# Designing a nanobody against a nuclear transport factor 2 family protein

The target is a nuclear transport factor 2 family protein from the Sinorhizobium/Ensifer group.

Target sequence: MGTIDRAEIELPVQRQLEAYNARDIEAFMPWWADDCQYYAFPSTLLAGGAVEIRERHIERFKEPDLHGTVLTRIVVGNVVIDHETVARTFPEGKGEVDVVCIYEVENGKIAKAWFKISEQRHL

Starting nanobody, numbered sequentially along the chain: QVQLVESGGGLVRTGGSLRLSCAASGSISSIFPMKWYRQAPGLQREWIATIFSSGSTIYASSVEGRFTGSRENEETVYLYLNNLEPEDTAVYYCEVEDFYTIEIYWGQGTQVTVSS

All structures and effects on binding described here are computed predictions, not laboratory measurements.

## The CDR1 and CDR3 edges

Problem: In trial 1, the reference is the starting nanobody. What do F32Y in CDR1 and I104R in CDR3 do?

Solution: Predicted binding is reduced, so the reference stays. F32 lay against target R56, and I104 against target strand residues T44 and L46. The nanobody now sits differently: Y32 only grazes target E119, and R104 finds no lasting partner. A charged side chain may suit that largely nonpolar strand patch poorly.

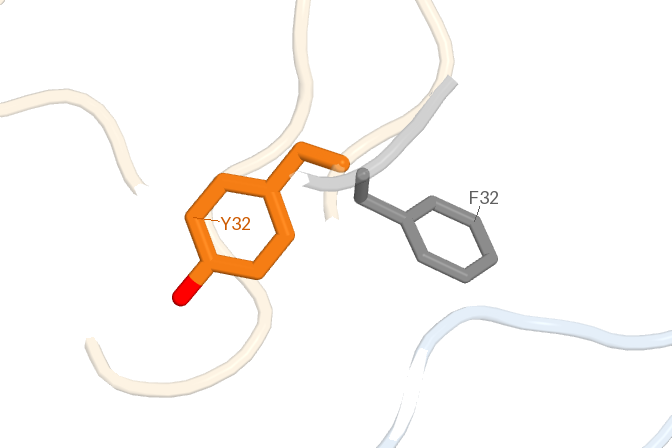
Position 32 in F32Y, with the old binder overlaid on the new pose, the old side chain gray, the new one orange and no target residue (otherwise blue) near enough to draw. Only one of the repeated predictions is pictured each time, with dashes for its possible hydrogen bonds; the text follows the consensus of the predictions, so the two can differ.

## The loops facing the target's helix and strands

Problem: How does trial 2 fare with K35E in CDR1 and F52W in CDR2?

Solution: It is a far poorer predicted binder, with no reliable placement on the target. K35 formed a salt bridge with target E52 and a hydrogen bond to the target L46 backbone. Glutamate would probably repel E52, while tryptophan may crowd target helix residues V51, E52 and E55, where F52 rested.

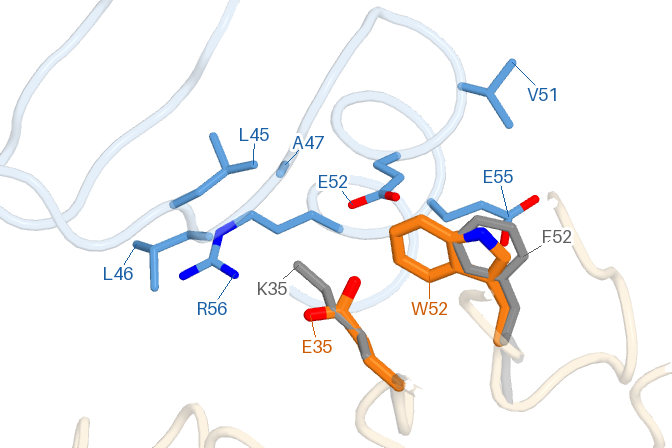
K35E and F52W overlaid on the reference pose, near target L46, V51, E52 and E55.

Problem: What happens in trial 3, which pairs K35S with F99Y in CDR3?

Solution: The pair is predicted to destabilize the complex severely, leaving its arrangement uncertain. Serine is uncharged and probably too short to reach the partners of K35. F99 lay along target R56, E59 and R60, with a backbone hydrogen bond to R60. The effect of tyrosine there cannot be separated from the loss of lysine.

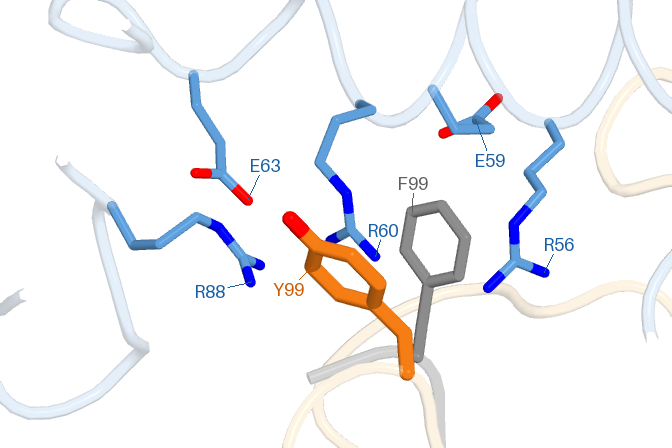
F99Y overlaid on the reference pose, beside target R56, E59, R60 and E63.

Problem: Trial 4 introduces I58R in CDR2 and Y100R in CDR3. What follows?

Solution: This variant is predicted to bind much more weakly, and no dependable pose emerges. I58 touched target E52, while the Y100 ring rested on target loop residues F90 and P91. A flexible, charged arginine is probably a poor substitute for a ring on that hydrophobic surface.

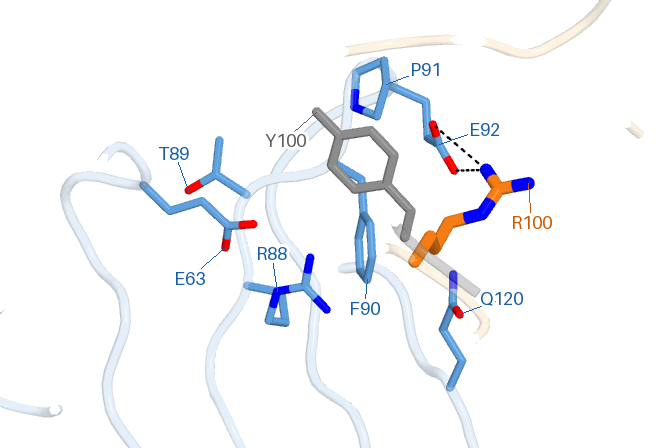
Y100R near target R88, F90 and P91.

Problem: What is the effect of S29D in CDR1 and T50R in CDR2 in trial 5?

Solution: Predicted binding is sharply reduced, and the docking becomes unreliable. S29 touched target P91, and T50 nestled against target E52 and hydrogen-bonded to it. Although arginine complements glutamate in charge, it may not fit a space suited to threonine. Aspartate also brings charge beside a nonpolar proline.

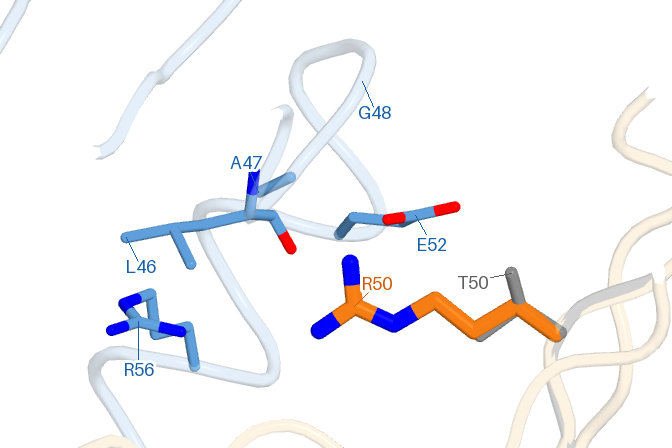
T50R overlaid on the reference pose, near target L46, E52 and R56.

Problem: Trial 6 makes two CDR1 mutations, F32L and K35E. How does it compare?

Solution: It is a much poorer predicted binder, lacking a settled pose. Leucine removes the ring that met target R56, and glutamate again replaces the salt-bridge partner of target E52. Since trial 2 shares both K35E and this outcome, the charge reversal is the likelier cause.

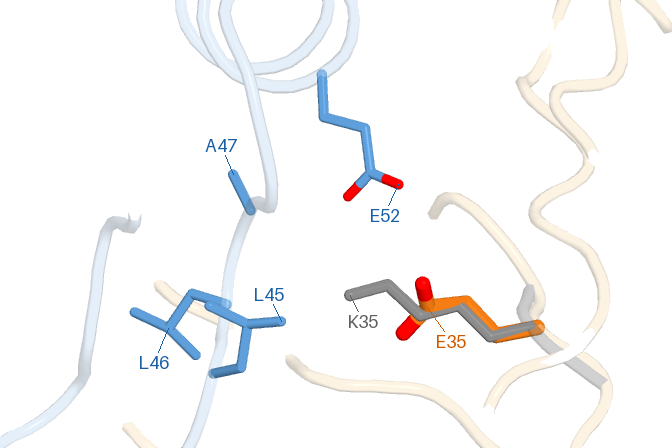
K35E overlaid on the reference pose, beside target L45, L46, A47 and E52.

Problem: How do T50K and F99L behave together in trial 7?

Solution: They are predicted to destabilize the complex greatly, and no trustworthy arrangement remains. Like arginine, lysine at 50 replaces a compact partner of target E52 with a long chain, and puts another positive charge near the nanobody's K35. Leucine at 99 gives up the flat ring that lay along target R56, E59 and R60. Either could matter.

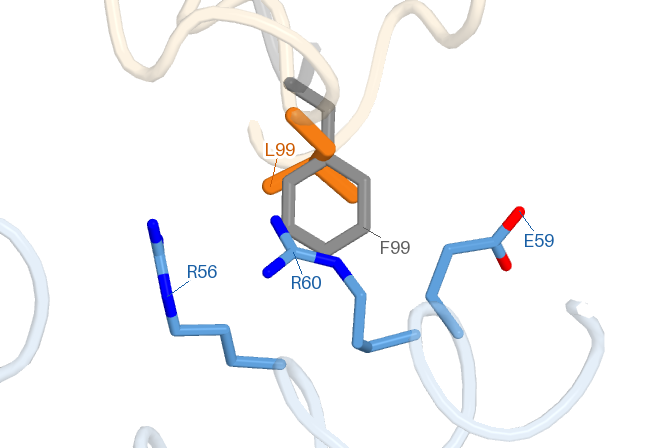
F99L beside target R56, E59 and R60.

Problem: What comes of combining F32Y and F99Y in trial 8?

Solution: Predicted binding is improved, and this design becomes the reference. Y99 keeps the backbone hydrogen bond to target R60, gains hydrogen bonds to R60 and E63, and now lies against those residues. Y32 has no persistent contact, whereas F32 met target R56. The nanobody's E97 and I102 also pick up target L46 and A40, respectively.

The contacts suggest that the Y99 hydroxyl suits this charged patch, though neither mutation was tested alone. In hindsight, I104R and K35S look like the liabilities in trials 1 and 3.

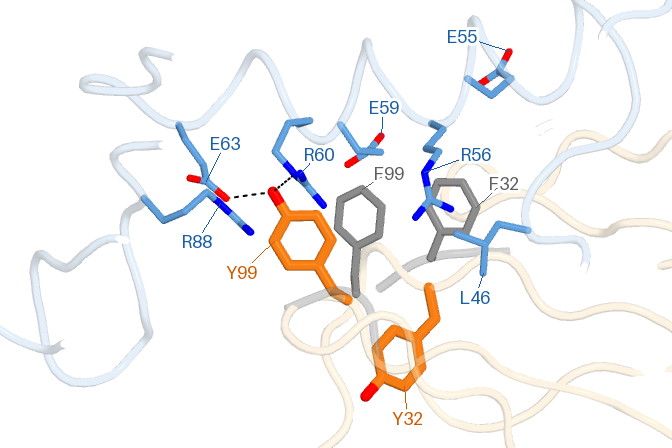
F99Y and F32Y with target R56, E59, R60 and E63.

## CDR2 and its neighbors

Problem: Where do S53N in CDR2 and I104V in CDR3 leave the design in trial 9?

Solution: It is predicted to bind more tightly, and both mutations pass into the new reference. N53 keeps serine's hydrogen bond to target E59 and also rests against that residue. V104 retains target T44 but loses L46, and the nanobody's F52 slips off target V51. The fuller contact of asparagine may outweigh those losses, but the credit cannot be divided.

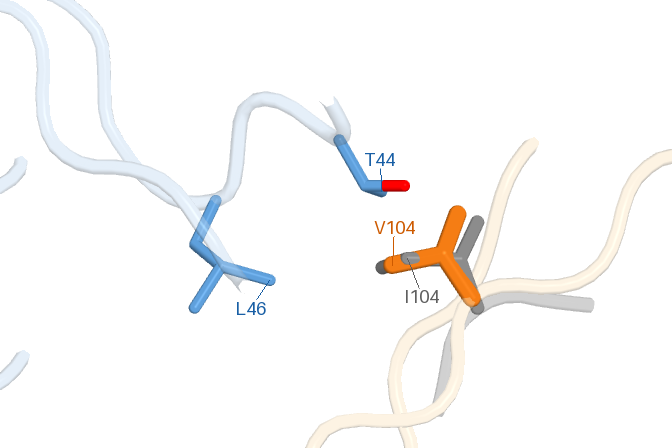
I104V beside target T44 and L46.

Problem: What do K35I and N53Y bring in trial 10?

Solution: Predicted binding is greatly reduced, with no credible pose, and both are dropped. Isoleucine cannot make lysine's polar links to target E52 and the L46 backbone. Tyrosine may also be too bulky where N53 met target E59.

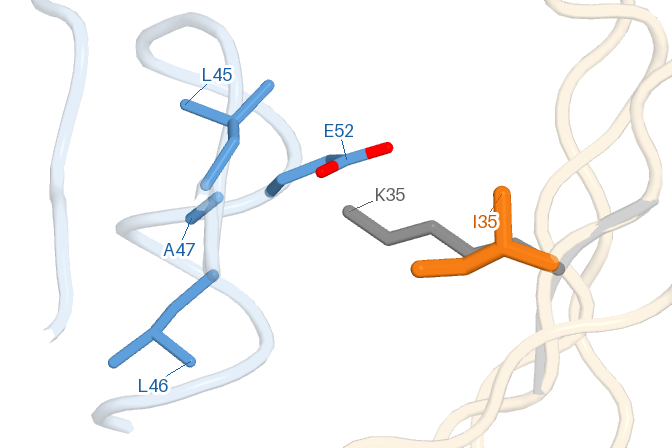
K35I overlaid on the reference pose, near target L46 and E52.

Problem: Trial 11 places two tyrosines in CDR2, F52Y and I58Y. What is the result?

Solution: The variant is a poorer predicted binder and is set aside. Y52 stays against target E52 and E55 and adds a hydrogen bond to E52. Y58 keeps target V51 and trades contact with E52 for a hydrogen bond to E55. Elsewhere, the nanobody's S56 bonds to target E55 and I102 reaches target F115.

However, target E52 loses both its salt bridge with K35 and its contacts with T50. The new hydrogen bonds seem to displace a more valuable network.

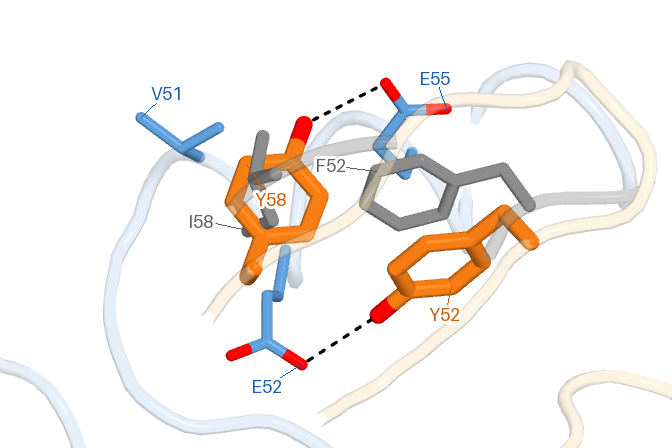
F52Y and I58Y beside target V51, E52 and E55.

Problem: How does trial 12 turn out, with I31L and M34F in CDR1?

Solution: These mutations are predicted to stabilize the complex, and both join the reference. Neither position touches the target consistently, before or after. The nanobody's F52 regains target V51 and Y99 gains target E59, while Y32 gives up contact with target R56 and hydrogen bonds to the E55 and R56 backbone, which it had acquired in the preceding reference. The contacts do not clearly explain the gain; a change in loop shape is one possibility.

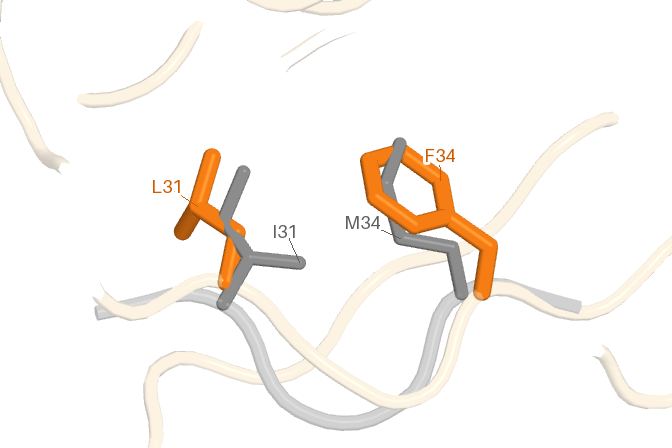
I31L and M34F, with no target residue near enough to draw.

Problem: What happens when trial 13 applies N53S and I58V?

Solution: The design is predicted to bind more weakly, so the reference stands. S53 keeps only the hydrogen bond to target E59, and V58 just brushes target V51 and E52, which I58 covered. K35 loses its salt bridge, F52 loses target V51 and Y99 loses target E59. New contacts with the target strands at A40, L45 and L46 evidently do not compensate. Smaller side chains appear to loosen the hold on the helix.

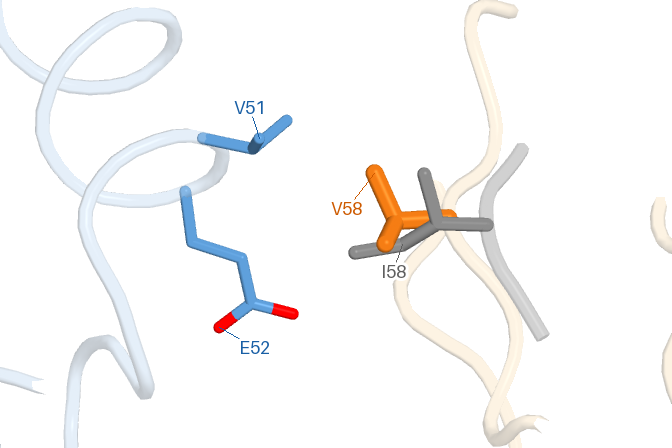
I58V beside target V51 and E52.

## CDR3 and its surroundings

Problem: Trial 14 removes two hydroxyls through Y99F and Y100F. What does that do?

Solution: Predicted binding is heavily reduced, and the pose becomes uncertain. Phenylalanine at 99 cannot make the side-chain hydrogen bonds available to tyrosine near target R60 and E63. Yet the starting design docked with F99, and Y100 was seen only resting against target F90 and P91, so the contacts do not explain so large a loss.

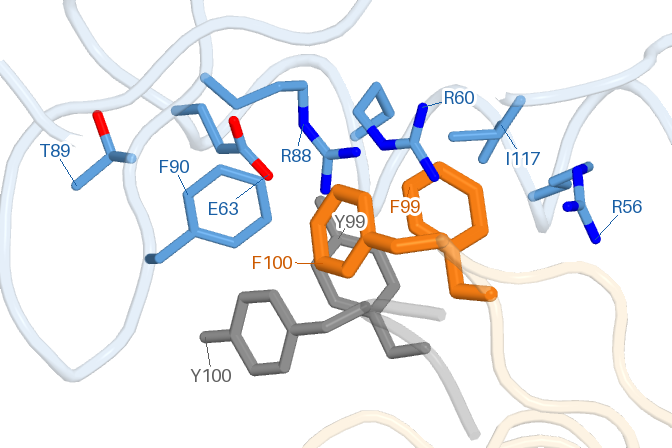
Y99F and Y100F overlaid on the reference pose, near target R60, E63, R88 and F90.

Problem: How do Y100H and I102W fare in trial 15?

Solution: They give a poorer predicted binder and are not kept. H100 still lies on target F90 and P91 and adds a hydrogen bond to R88. W102 keeps isoleucine's target partners, L46 and I117, and adds F115. Meanwhile Y99 gains a hydrogen bond to the target R60 backbone but loses the one to E63. The bulky tryptophan may nudge CDR3 out of its preferred position.

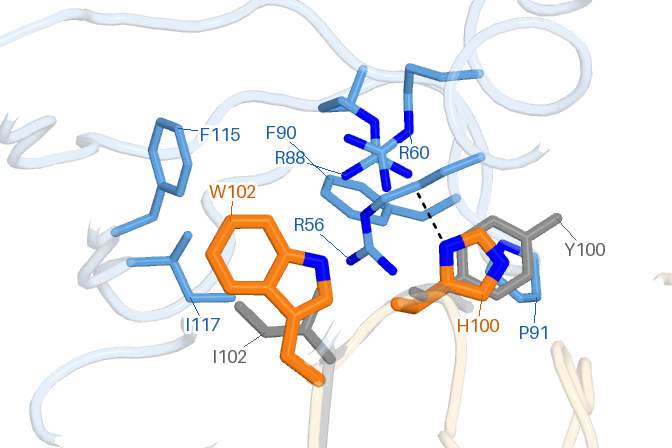
Y100H and I102W among target R88, F90, P91, F115 and I117.

Problem: What is the outcome of two aspartates, E97D and Y100D, in trial 16?

Solution: The variant is predicted to bind far more weakly and cannot be placed with confidence. Aspartate may be too short to maintain the salt bridge from E97 to target R56. At 100, it puts a charge where a ring covered target F90 and P91, as arginine did in trial 4.

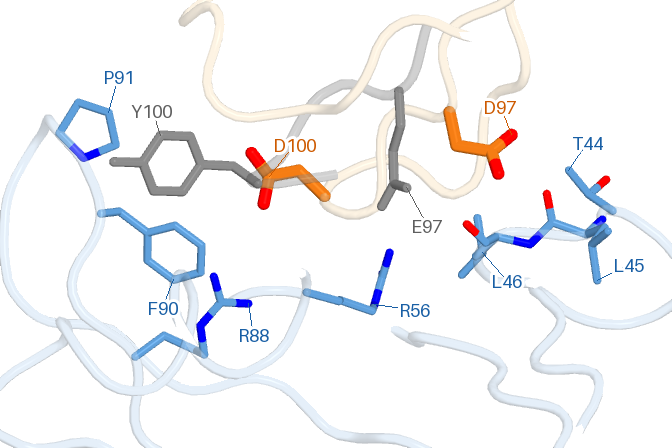
E97D and Y100D overlaid on the reference pose, near target R56, R88, F90 and P91.

Problem: How does trial 17 respond to K35S with T101I?

Solution: The mutations are predicted to destabilize the complex strongly, leaving no dependable pose. T101 only skimmed target I117, whereas K35 linked target E52 and the L46 backbone. Every replacement of K35 has come with this outcome, whatever the accompanying mutation, which points to the lysine.

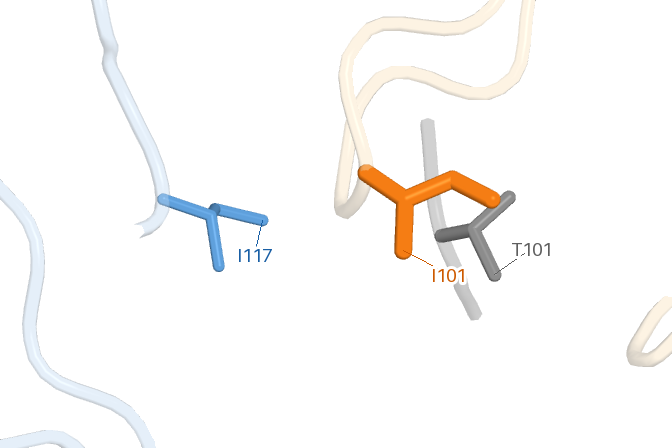
T101I overlaid on the reference pose, next to target I117.

Problem: What follows from N53S and Y99G in trial 18?

Solution: This is a far poorer predicted binder. S53 preserves the contacts N53 made with target E59. G99 makes backbone hydrogen bonds to target R60 and R88, but has no ring to lie along E59 and R60 and no hydroxyl to reach E63. Added CDR3 contacts with target A40, L46 and F115 do not make up for this. Since N53S accompanied a smaller loss in trial 13, glycine probably does most of the damage.

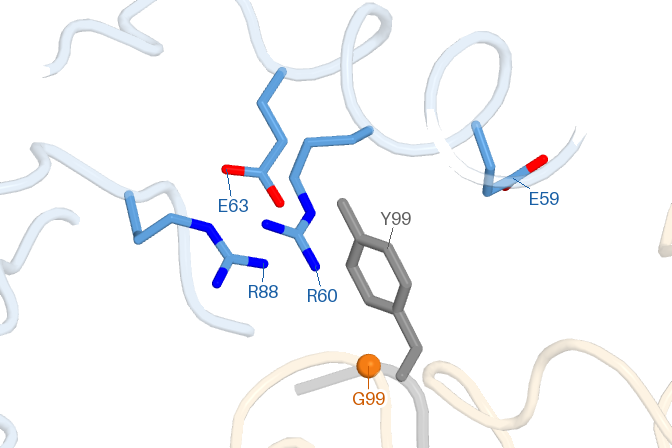
Y99G beside target E59, R60, E63 and R88.

Problem: What do E97L and T101S do in trial 19?

Solution: Predicted binding is reduced by a wide margin, and the reference is unchanged. L97 touches target L46 but cannot form the salt bridge with R56, and S101 loses threonine's faint contact with target I117. K35 also loses its hydrogen bond to the L46 backbone, and I102 leaves I117. A hydrophobic contact appears to be a poor exchange for the charge pair.

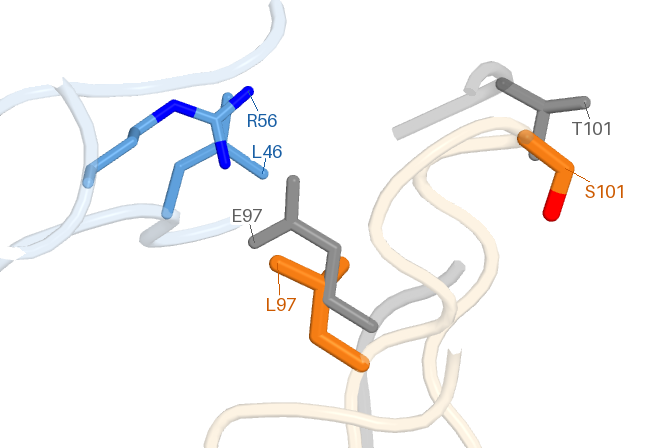
E97L and T101S with target L46 and R56.

## The whole interface

The best design comes from trial 12 and carries I31L, F32Y, M34F, S53N, F99Y and I104V. It is a far better predicted binder than the start, with a confidently modelled interface in which Y32 rests against target E59.

Final nanobody: QVQLVESGGGLVRTGGSLRLSCAASGSISSLYPFKWYRQAPGLQREWIATIFNSGSTIYASSVEGRFTGSRENEETVYLYLNNLEPEDTAVYYCEVEDYYTIEVYWGQGTQVTVSS

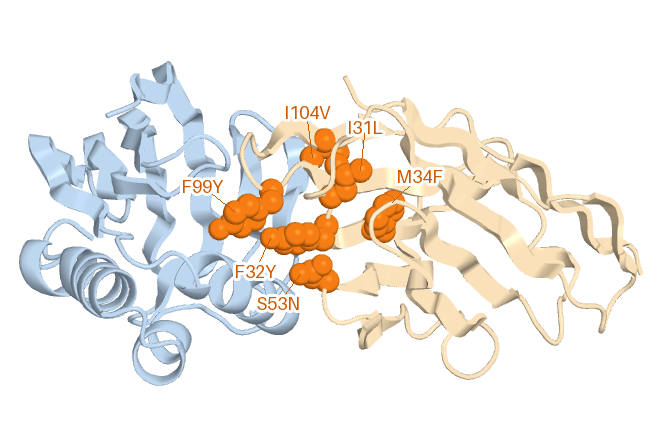
The final complex, with the target pale blue, the nanobody pale orange and the side chains that differ from the start as orange spheres.

Because mutations came in pairs, preferences at single positions are inferences. The predictions favor a charged core, with nanobody K35 linking target E52 to the L46 backbone and E97 pairing with target R56. Along the target helix, they favor a compact T50 bonded to E52, hydrophobic F52 and I58 over V51 and E52, asparagine at 53 against E59, and tyrosine at 99 reaching R60 and E63. Beyond the helix, they favor Y100 on target F90 and P91, and modest aliphatic side chains at 102 and 104 against target L46, I117 and T44. Away from direct contact, L31 and F34 are favored as a pair.

The predictions argue against replacing K35 or E97, placing long basic residues at 50, putting charge at 100 or 104, stripping the ring from 99, and adding bulk or hydrogen bonds that disturb the existing network around target E52 and E63.